Designing a nanobody against FlbT

The target was the flagellar biosynthesis repressor FlbT from Roseobacteraceae: MGLRLTLHANDRVIVNGSIIRNVNNSRIVIEIENHSDVLRGEEIITQSEATTPVRRLCYFIQVALASPADRDASLPKAYSALDEVSAALGGSQGENLEEARTALHTRNFYKALQCLRPVMAYEDRLLALAHLAE

The starting nanobody, numbered sequentially along its chain, was: QVQLQESGGGLVQAGGSLRLSCAASGITFDDNYMAWYRQTPGKQRERIAIIVDDGSKAYVDSVKGRFTISRDDAKNTMYLQMNSLIPEDTAVYYCNLIEFFGVRKKEFWGRGTQVTVSS

Predicted complex (target, then binder):
Amino acid sequence: MGLRLTLHANDRVIVNGSIIRNVNNSRIVIEIENHSDVLRGEEIITQSEATTPVRRLCYFIQVALASPADRDASLPKAYSALDEVSAALGGSQGENLEEARTALHTRNFYKALQCLRPVMAYEDRLLALAHLAE
Amino acid sequence: QVQLQESGGGLVQAGGSLRLSCAASGITFDDNYMAWYRQTPGKQRERIAIIVDDGSKAYVDSVKGRFTISRDDAKNTMYLQMNSLIPEDTAVYYCNLIEFFGVRKKEFWGRGTQVTVSS
């Protein structure tokens, strides 16, 4: 069974580490016919968006996923960021964080990003509430 | 498309109460928070209360104990119960929603409702 993706103008998708961008001015539909690791545009973090500890962690894992050339430099940064996040959020998010660590150890970068989505949501709630305390 | 519409503003005597409503449509409700802001002429909008999708709330000090934010997800409506109103609460009150899509967020605003507190 294939996965169909609608890409609007300038939309990006990462498929098995390849970054694909729709360069047309109109939407296109592509189908990925075999099992693949896919990150859609709303899941892709740009460097400028990596402004929180969990987003920085996800950004370094995403670099490791998408760039074999940068992988060896990015993974130590990902582990360091994971340690920082674990120290801050490990109480309530410890299970998700340990699953992400296991996935990183086995180089399953897509799985690691999936494990971190709940952690990012938790971080966002904390930051939203903290805005009024700051 | 998310749309926000405030209601419940008006003129009230000091010491009185008002309840503001913000009706929202087009919300996906997965990861979001809603807030009330207020603005007096010549000043920037001030966020005064926030409620997140798990029901957690926070307030600025000037309204703590007097205002209560709440949401009714079945009606897609946020409320602000304003008690013990003082003339300094006079402002245009705005409904705000932040909705998260993956790693990104979108921000939506209502048109505002005037609250006037007379002495």

All structures and binding outcomes here were predicted by computation, and none was measured experimentally.

Candidate 1. For the Ile50→Tyr + Arg104→Leu variant, predicted binding was weaker than for the starting design, which remained the current lead. The binder's Ile50, in CDR2, had packed against the target's Ala128 and Leu132. Its Arg104, in CDR3, had formed a salt bridge with target Glu49 and hydrogen bonds to the backbone of Gly41 and Ile44. Leucine can supply neither the charge nor those bonds, but the variant could not be placed reliably on the target, and the two effects could not be separated.

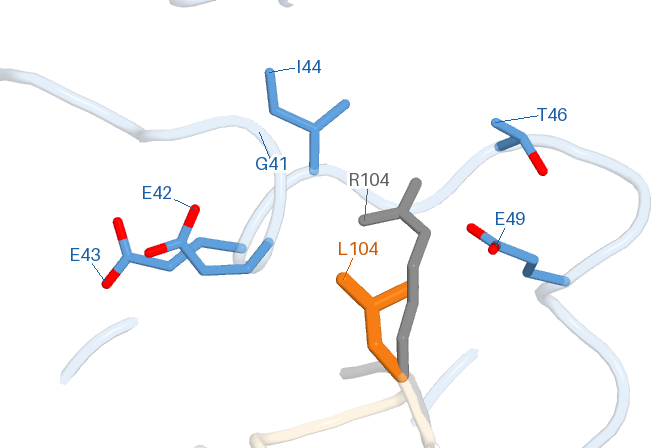
Arg104→Leu is overlaid on the earlier pose near target Gly41, Ile44 and Glu49, with the old side chain gray, the new one orange and target residues blue. Only one of the repeated predictions is pictured each time, with dashes for its possible hydrogen bonds; some don't hold up in repeat predictions, and the text doesn't count them.

Candidate 2. The binder bearing Ser56→Trp + Lys57→Phe was predicted to engage the target less tightly than the current lead. In CDR2, Ser56 had rested against target Leu129, which Lys57 only grazed. Two aromatic rings might have covered that leucine, yet no dependable complex emerged. Their bulk may have been hard to accommodate, though neither could be blamed individually.

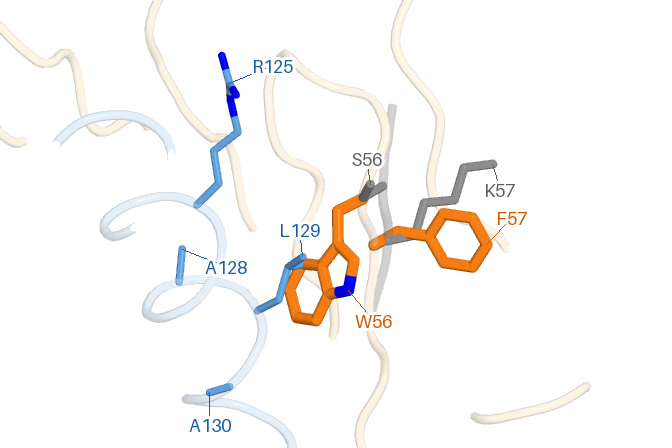
Ser56→Trp + Lys57→Phe is overlaid on the earlier pose beside target Arg125, Ala128 and Leu129.

Candidate 3. The predicted effect of Tyr59→Pro on binding was negative. This CDR2 tyrosine had only brushed target Leu132, so lost contact explained little. Proline restricts the backbone and lacks an amide hydrogen, so it may have disturbed the strand carrying neighbouring interface residues. The variant's position on the target was uncertain.

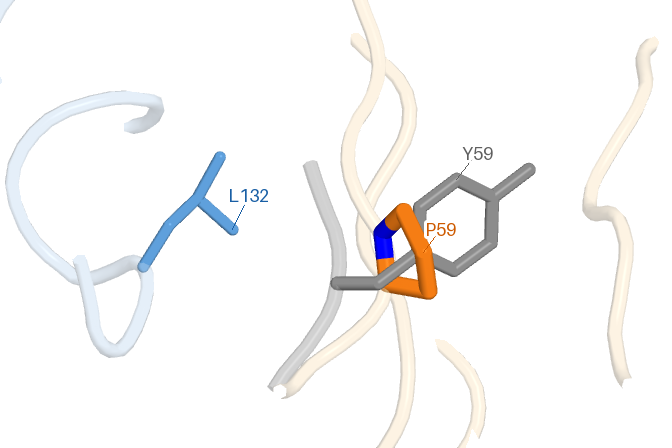
Tyr59→Pro is shown with target Leu132.

Candidate 4. For the Ser56→Val variant, the computed strength of binding shrank. Valine offered a more hydrophobic partner for target Leu129, but gave no trustworthy pose. Together with the tryptophan result, this suggested a preference for a small or polar residue at binder position 56.

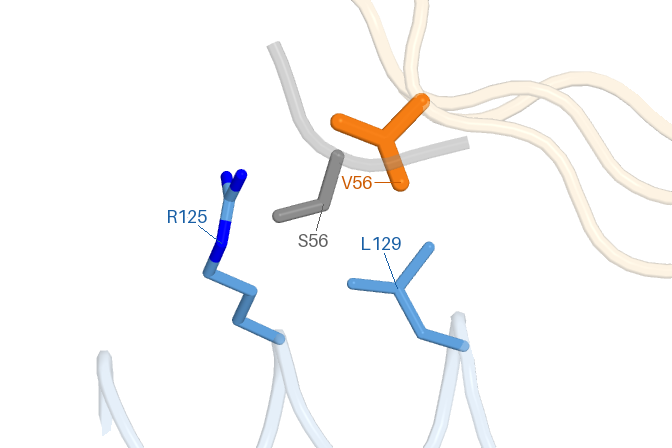
Ser56→Val is shown near target Arg125 and Leu129.

Candidate 5. The binder bearing Arg104→Met was expected to hold the target less tightly than the current lead, and its binding geometry was unresolved. Methionine keeps much of arginine's length and flexibility but lacks the guanidinium group. The salt bridge to target Glu49 and the hydrogen bonds to the target backbone therefore probably mattered more than reach alone.

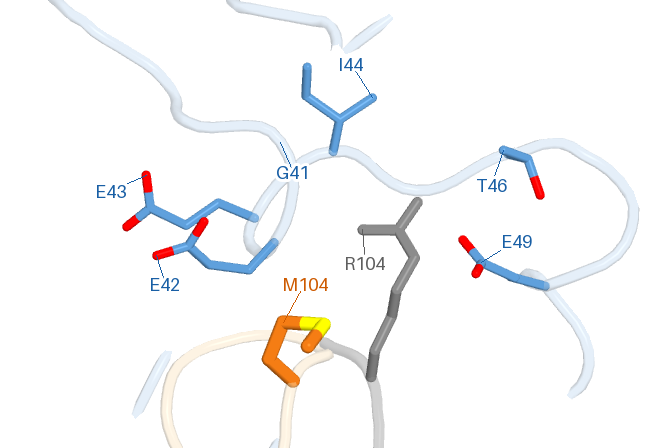
Arg104→Met is shown with target Gly41, Ile44 and Glu49.

Candidate 6. The modelled effect of Val103→Gly on binding was unfavorable, with no well-defined complex. In CDR3, Val103 had packed against target Glu43, Ile45 and Met120, while its backbone hydrogen-bonded to Arg55 and to the backbone of Glu42. Glycine removes the side chain and loosens the loop, and either change could have undermined these contacts.

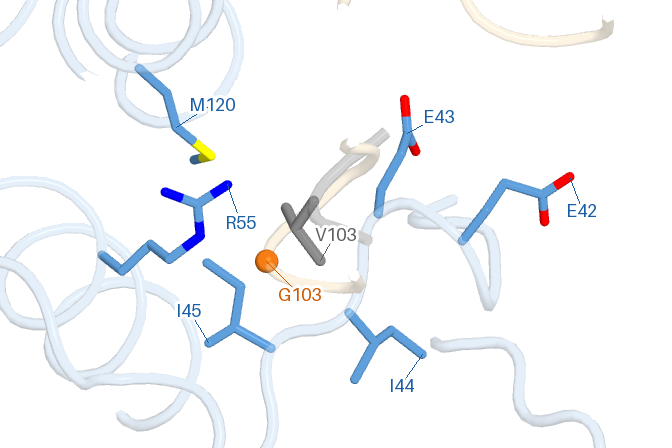
Val103→Gly is shown among target Glu42, Glu43, Ile45, Arg55 and Met120.

Candidate 7. For the Ile50→Met variant, predicted binding weakened, and no reliable pose was found. Both side chains are hydrophobic, but isoleucine is branched and fairly rigid, whereas methionine is long and flexible. The patch formed by target Ala128 and Leu132 appeared to require a particular shape as well as a nonpolar partner.

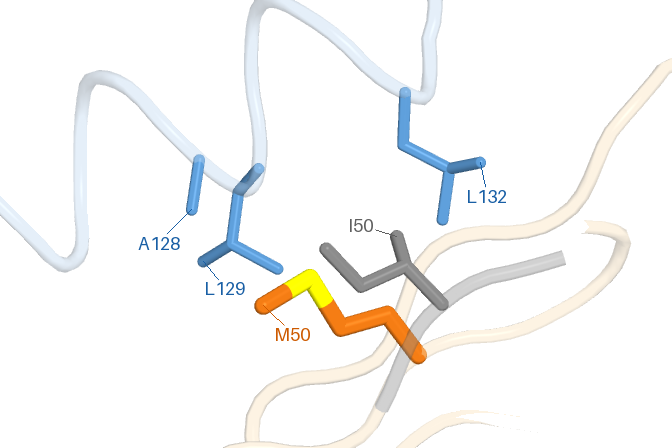
Ile50→Met is shown beside target Ala128, Leu129 and Leu132.

Candidate 8. The binder bearing Val103→Ile was computed to engage the target more loosely than the current lead. Isoleucine adds just one carbon to valine, yet the variant could not be positioned with confidence. The space bounded by target Glu43, Ile45 and Met120 may have had little room to spare.

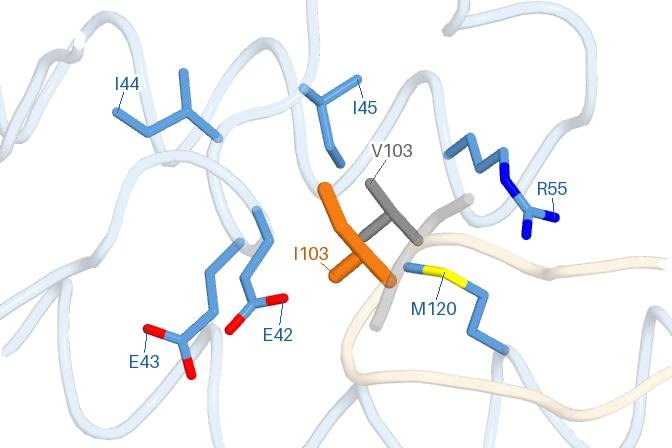
Val103→Ile is shown with target Glu43, Ile45, Arg55 and Met120.

Candidate 9. The effect of Ile50→Tyr alone was negative in the prediction, and the pose was uncertain. This substitution was thus sufficient for a loss without the Arg104 change that accompanied it in candidate 1. A large ring with a hydroxyl group presumably fitted target Ala128 and Leu132 less well than isoleucine had.

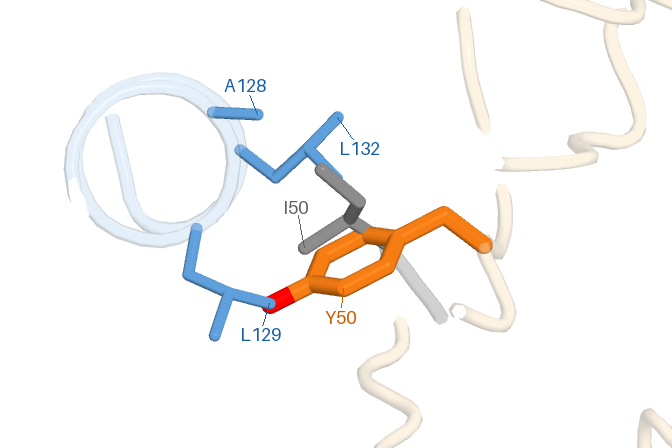
Ile50→Tyr is shown near target Ala128, Leu129 and Leu132.

Candidate 10. For the Val103→Glu variant, the expected strength of binding fell, and no convincing complex formed. Although target Arg55 was close, the site also held the acidic Glu42 and Glu43 and the nonpolar Ile45 and Met120. A longer, negatively charged side chain was probably a poor match for those neighbours.

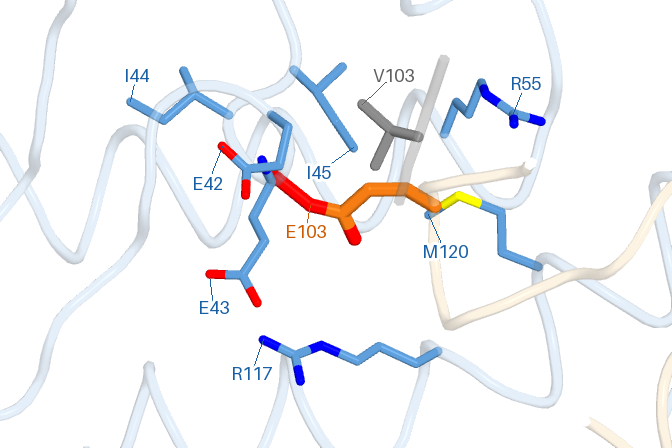
Val103→Glu is shown among target Glu42, Glu43, Ile45, Arg55 and Met120.

Candidate 11. The binder bearing Arg104→Tyr was predicted to bind less tightly than the current lead, without a settled pose. Tyrosine can donate a hydrogen bond but cannot form a salt bridge with target Glu49. Every replacement tried here had removed the positive charge, which pointed to that charge as important.

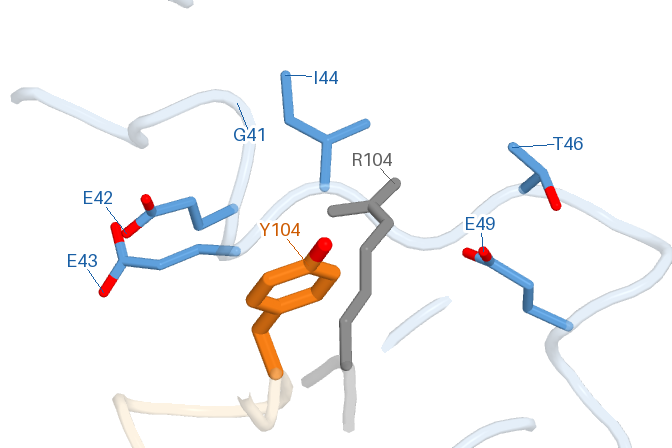
Arg104→Tyr is shown beside target Gly41, Ile44 and Glu49.

Candidate 12. The computed effect of Tyr33→Gln on binding was negative. In CDR1, Tyr33 had lain against target Ala128, whose methyl group offers only nonpolar contact. A flexible, polar glutamine was probably less suited to covering it, though the model was too uncertain to show new contacts.

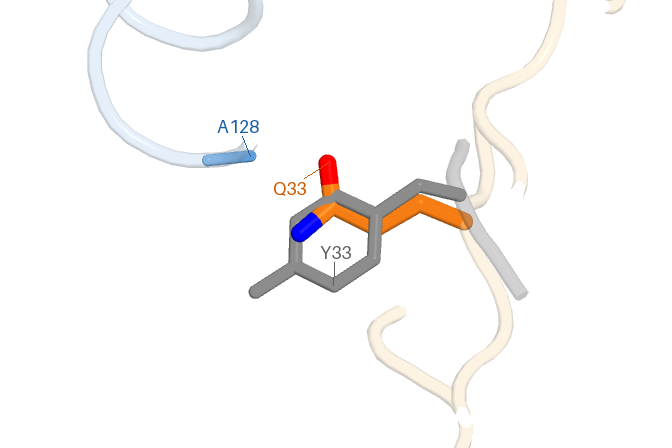
Tyr33→Gln is shown with target Ala128.

Candidate 13. For the Val103→Leu variant, modelled binding declined, again without a credible pose. Leucine keeps the hydrophobic character but branches farther from the backbone. Like isoleucine, it may have been too large for the space beside target Ile45 and Met120.

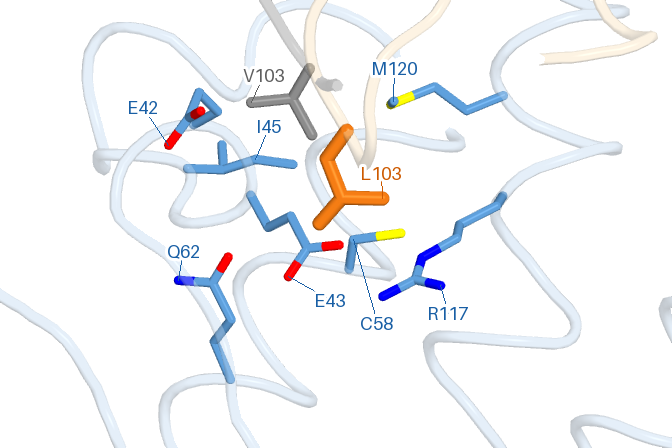
Val103→Leu is shown near target Glu43, Ile45, Cys58 and Met120.

Candidate 14. The binder bearing Ile50→Phe was expected to engage the target less tightly than the current lead, and could not be placed securely. Phenylalanine lacks tyrosine's hydroxyl, so that group was unlikely to be the whole problem in candidate 9. Methionine and both aromatic residues were consistent with target Ala128 and Leu132 preferring a compact, branched partner.

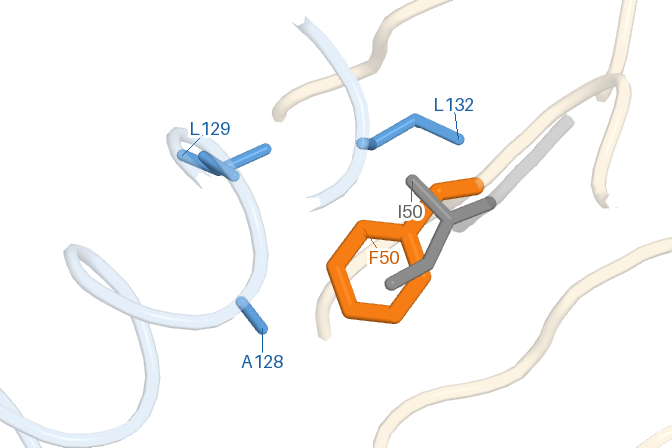
Ile50→Phe is shown beside target Ala128, Leu129 and Leu132.

Candidate 15. The predicted effect of Tyr33→Val + Val103→Pro on binding was positive, and this variant became the current lead. Binder Val33 retained the contact with target Ala128. Pro103 kept the packing against Glu43, Ile45 and Met120 and the backbone hydrogen bond to Arg55. Having no amide hydrogen, it gave up the backbone bond to Glu42 and packed against that residue instead. Proline is about as compact as valine and may have stiffened CDR3 in a useful shape, but this pairing could not assign credit to either substitution.

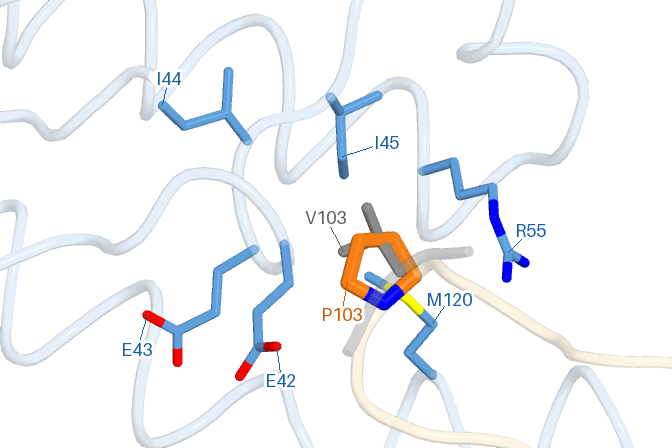
Val103→Pro is shown among target Glu42, Glu43, Ile45, Arg55 and Met120.

Candidate 16. For the Gly102→Tyr variant, the predicted strength of binding grew, so the substitution was carried into the current lead. This CDR3 glycine had made only glancing contact with target Arg55, Met120 and Asp124. Tyrosine packed against Arg117 and Met120, both on a target helix. Aromatic rings lie well against arginine and methionine, and the gain plausibly came from covering unused surface. Elsewhere, binder Asp31 gained packing against target Arg125, and framework Arg47 gained a hydrogen bond to the backbone of target Ala128.

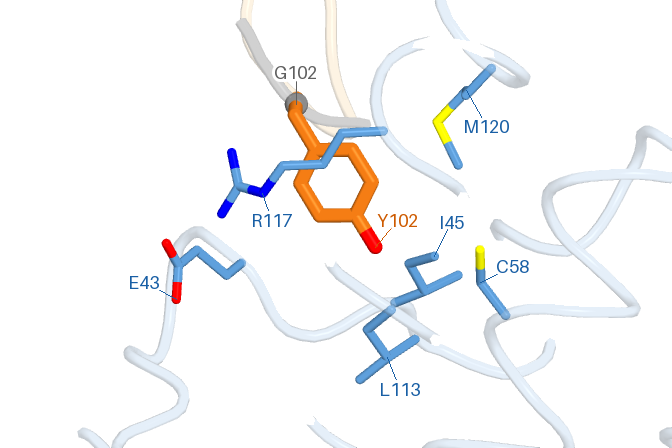
Gly102→Tyr is shown with target Glu43, Leu113, Arg117 and Met120.

Candidate 17. The binder bearing Asp31→Tyr was computed to engage the target less tightly than the current lead and was set aside. In CDR1, Asp31 had packed against target Arg125 and formed a salt bridge with it. Tyrosine packed against Ala121, Asp124 and Arg125 and hydrogen-bonded to the backbone of Ala121 and Arg125. This broader contact apparently did not compensate for the lost charge pairing.

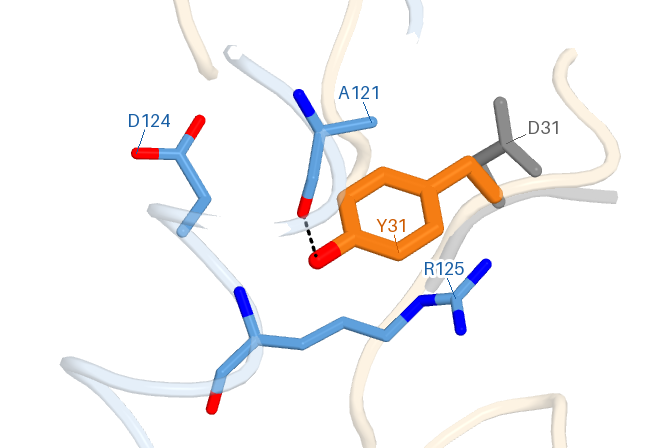
Asp31→Tyr is shown beside target Ala121, Asp124 and Arg125.

Candidate 18. The modelled effect of Val33→Tyr on binding was positive, and this return to the original residue became the current lead. Both side chains packed against target Ala128, but the surrounding contacts shifted. Binder Asp53 gained packing against target Arg125, and binder Phe100 moved from Asp124 to Met120 and Ala121. Asp31 lost its packing against Arg125, and Arg47 lost its hydrogen bond to Ala128. These exchanges did not clearly explain the gain, although the ring may have covered the helix better. The result suggested that proline had driven the improvement in candidate 15, though it was never tested alone.

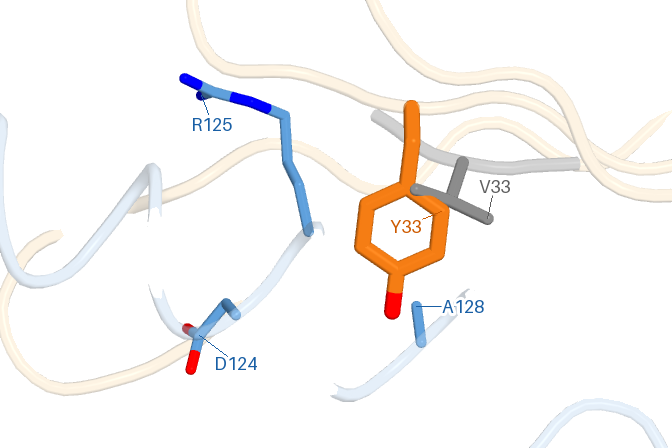
Val33→Tyr is shown near target Asp124, Arg125 and Ala128.

Candidate 18 was the best design overall. It differed from the start by Gly102→Tyr + Val103→Pro and was predicted to bind far better, with a confidently modelled interface.

Its sequence was: QVQLQESGGGLVQAGGSLRLSCAASGITFDDNYMAWYRQTPGKQRERIAIIVDDGSKAYVDSVKGRFTISRDDAKNTMYLQMNSLIPEDTAVYYCNLIEFFYPRKKEFWGRGTQVTVSS

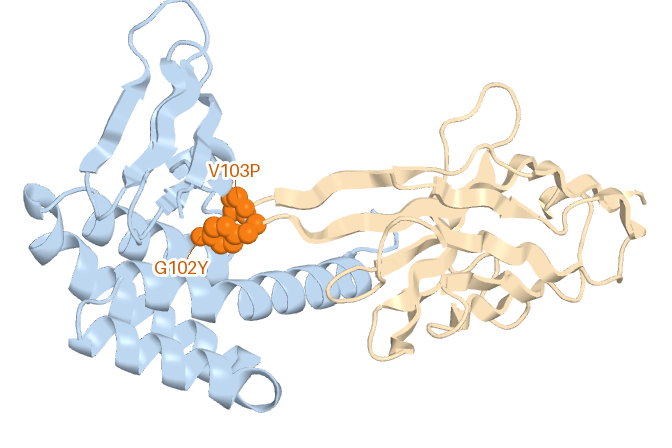
The whole final complex is shown with the target pale blue, the binder pale orange and the side chains at positions 102 and 103 as orange spheres.

In CDR3, the predictions favored an aromatic residue at binder position 102 against target Arg117 and Met120, a compact proline at 103 against Glu43, Ile45 and Met120, and arginine at 104 to pair with Glu49 and bond to the target backbone. Binder Phe100 and Phe101 added packing against Met120, Ala121 and Glu42, but were never varied.

Along the target helix bearing Arg125, Ala128 and Leu129, the predictions favored an acidic residue at binder position 31, which shared Arg125 with the binder's untested Asp53. They also favored tyrosine at 33 over Ala128, isoleucine at 50 against Ala128 and the nearby Leu132, and a small serine at 56 beside Leu129. They argued against removing the charge at 31 or 104, placing glutamine at 33 or proline at 59, enlarging 50 or 56, and using glycine, glutamate or a larger aliphatic residue at 103. Added bulk was predicted to help only at 102, where the binder had hardly been in contact, and in restoring the original ring at 33.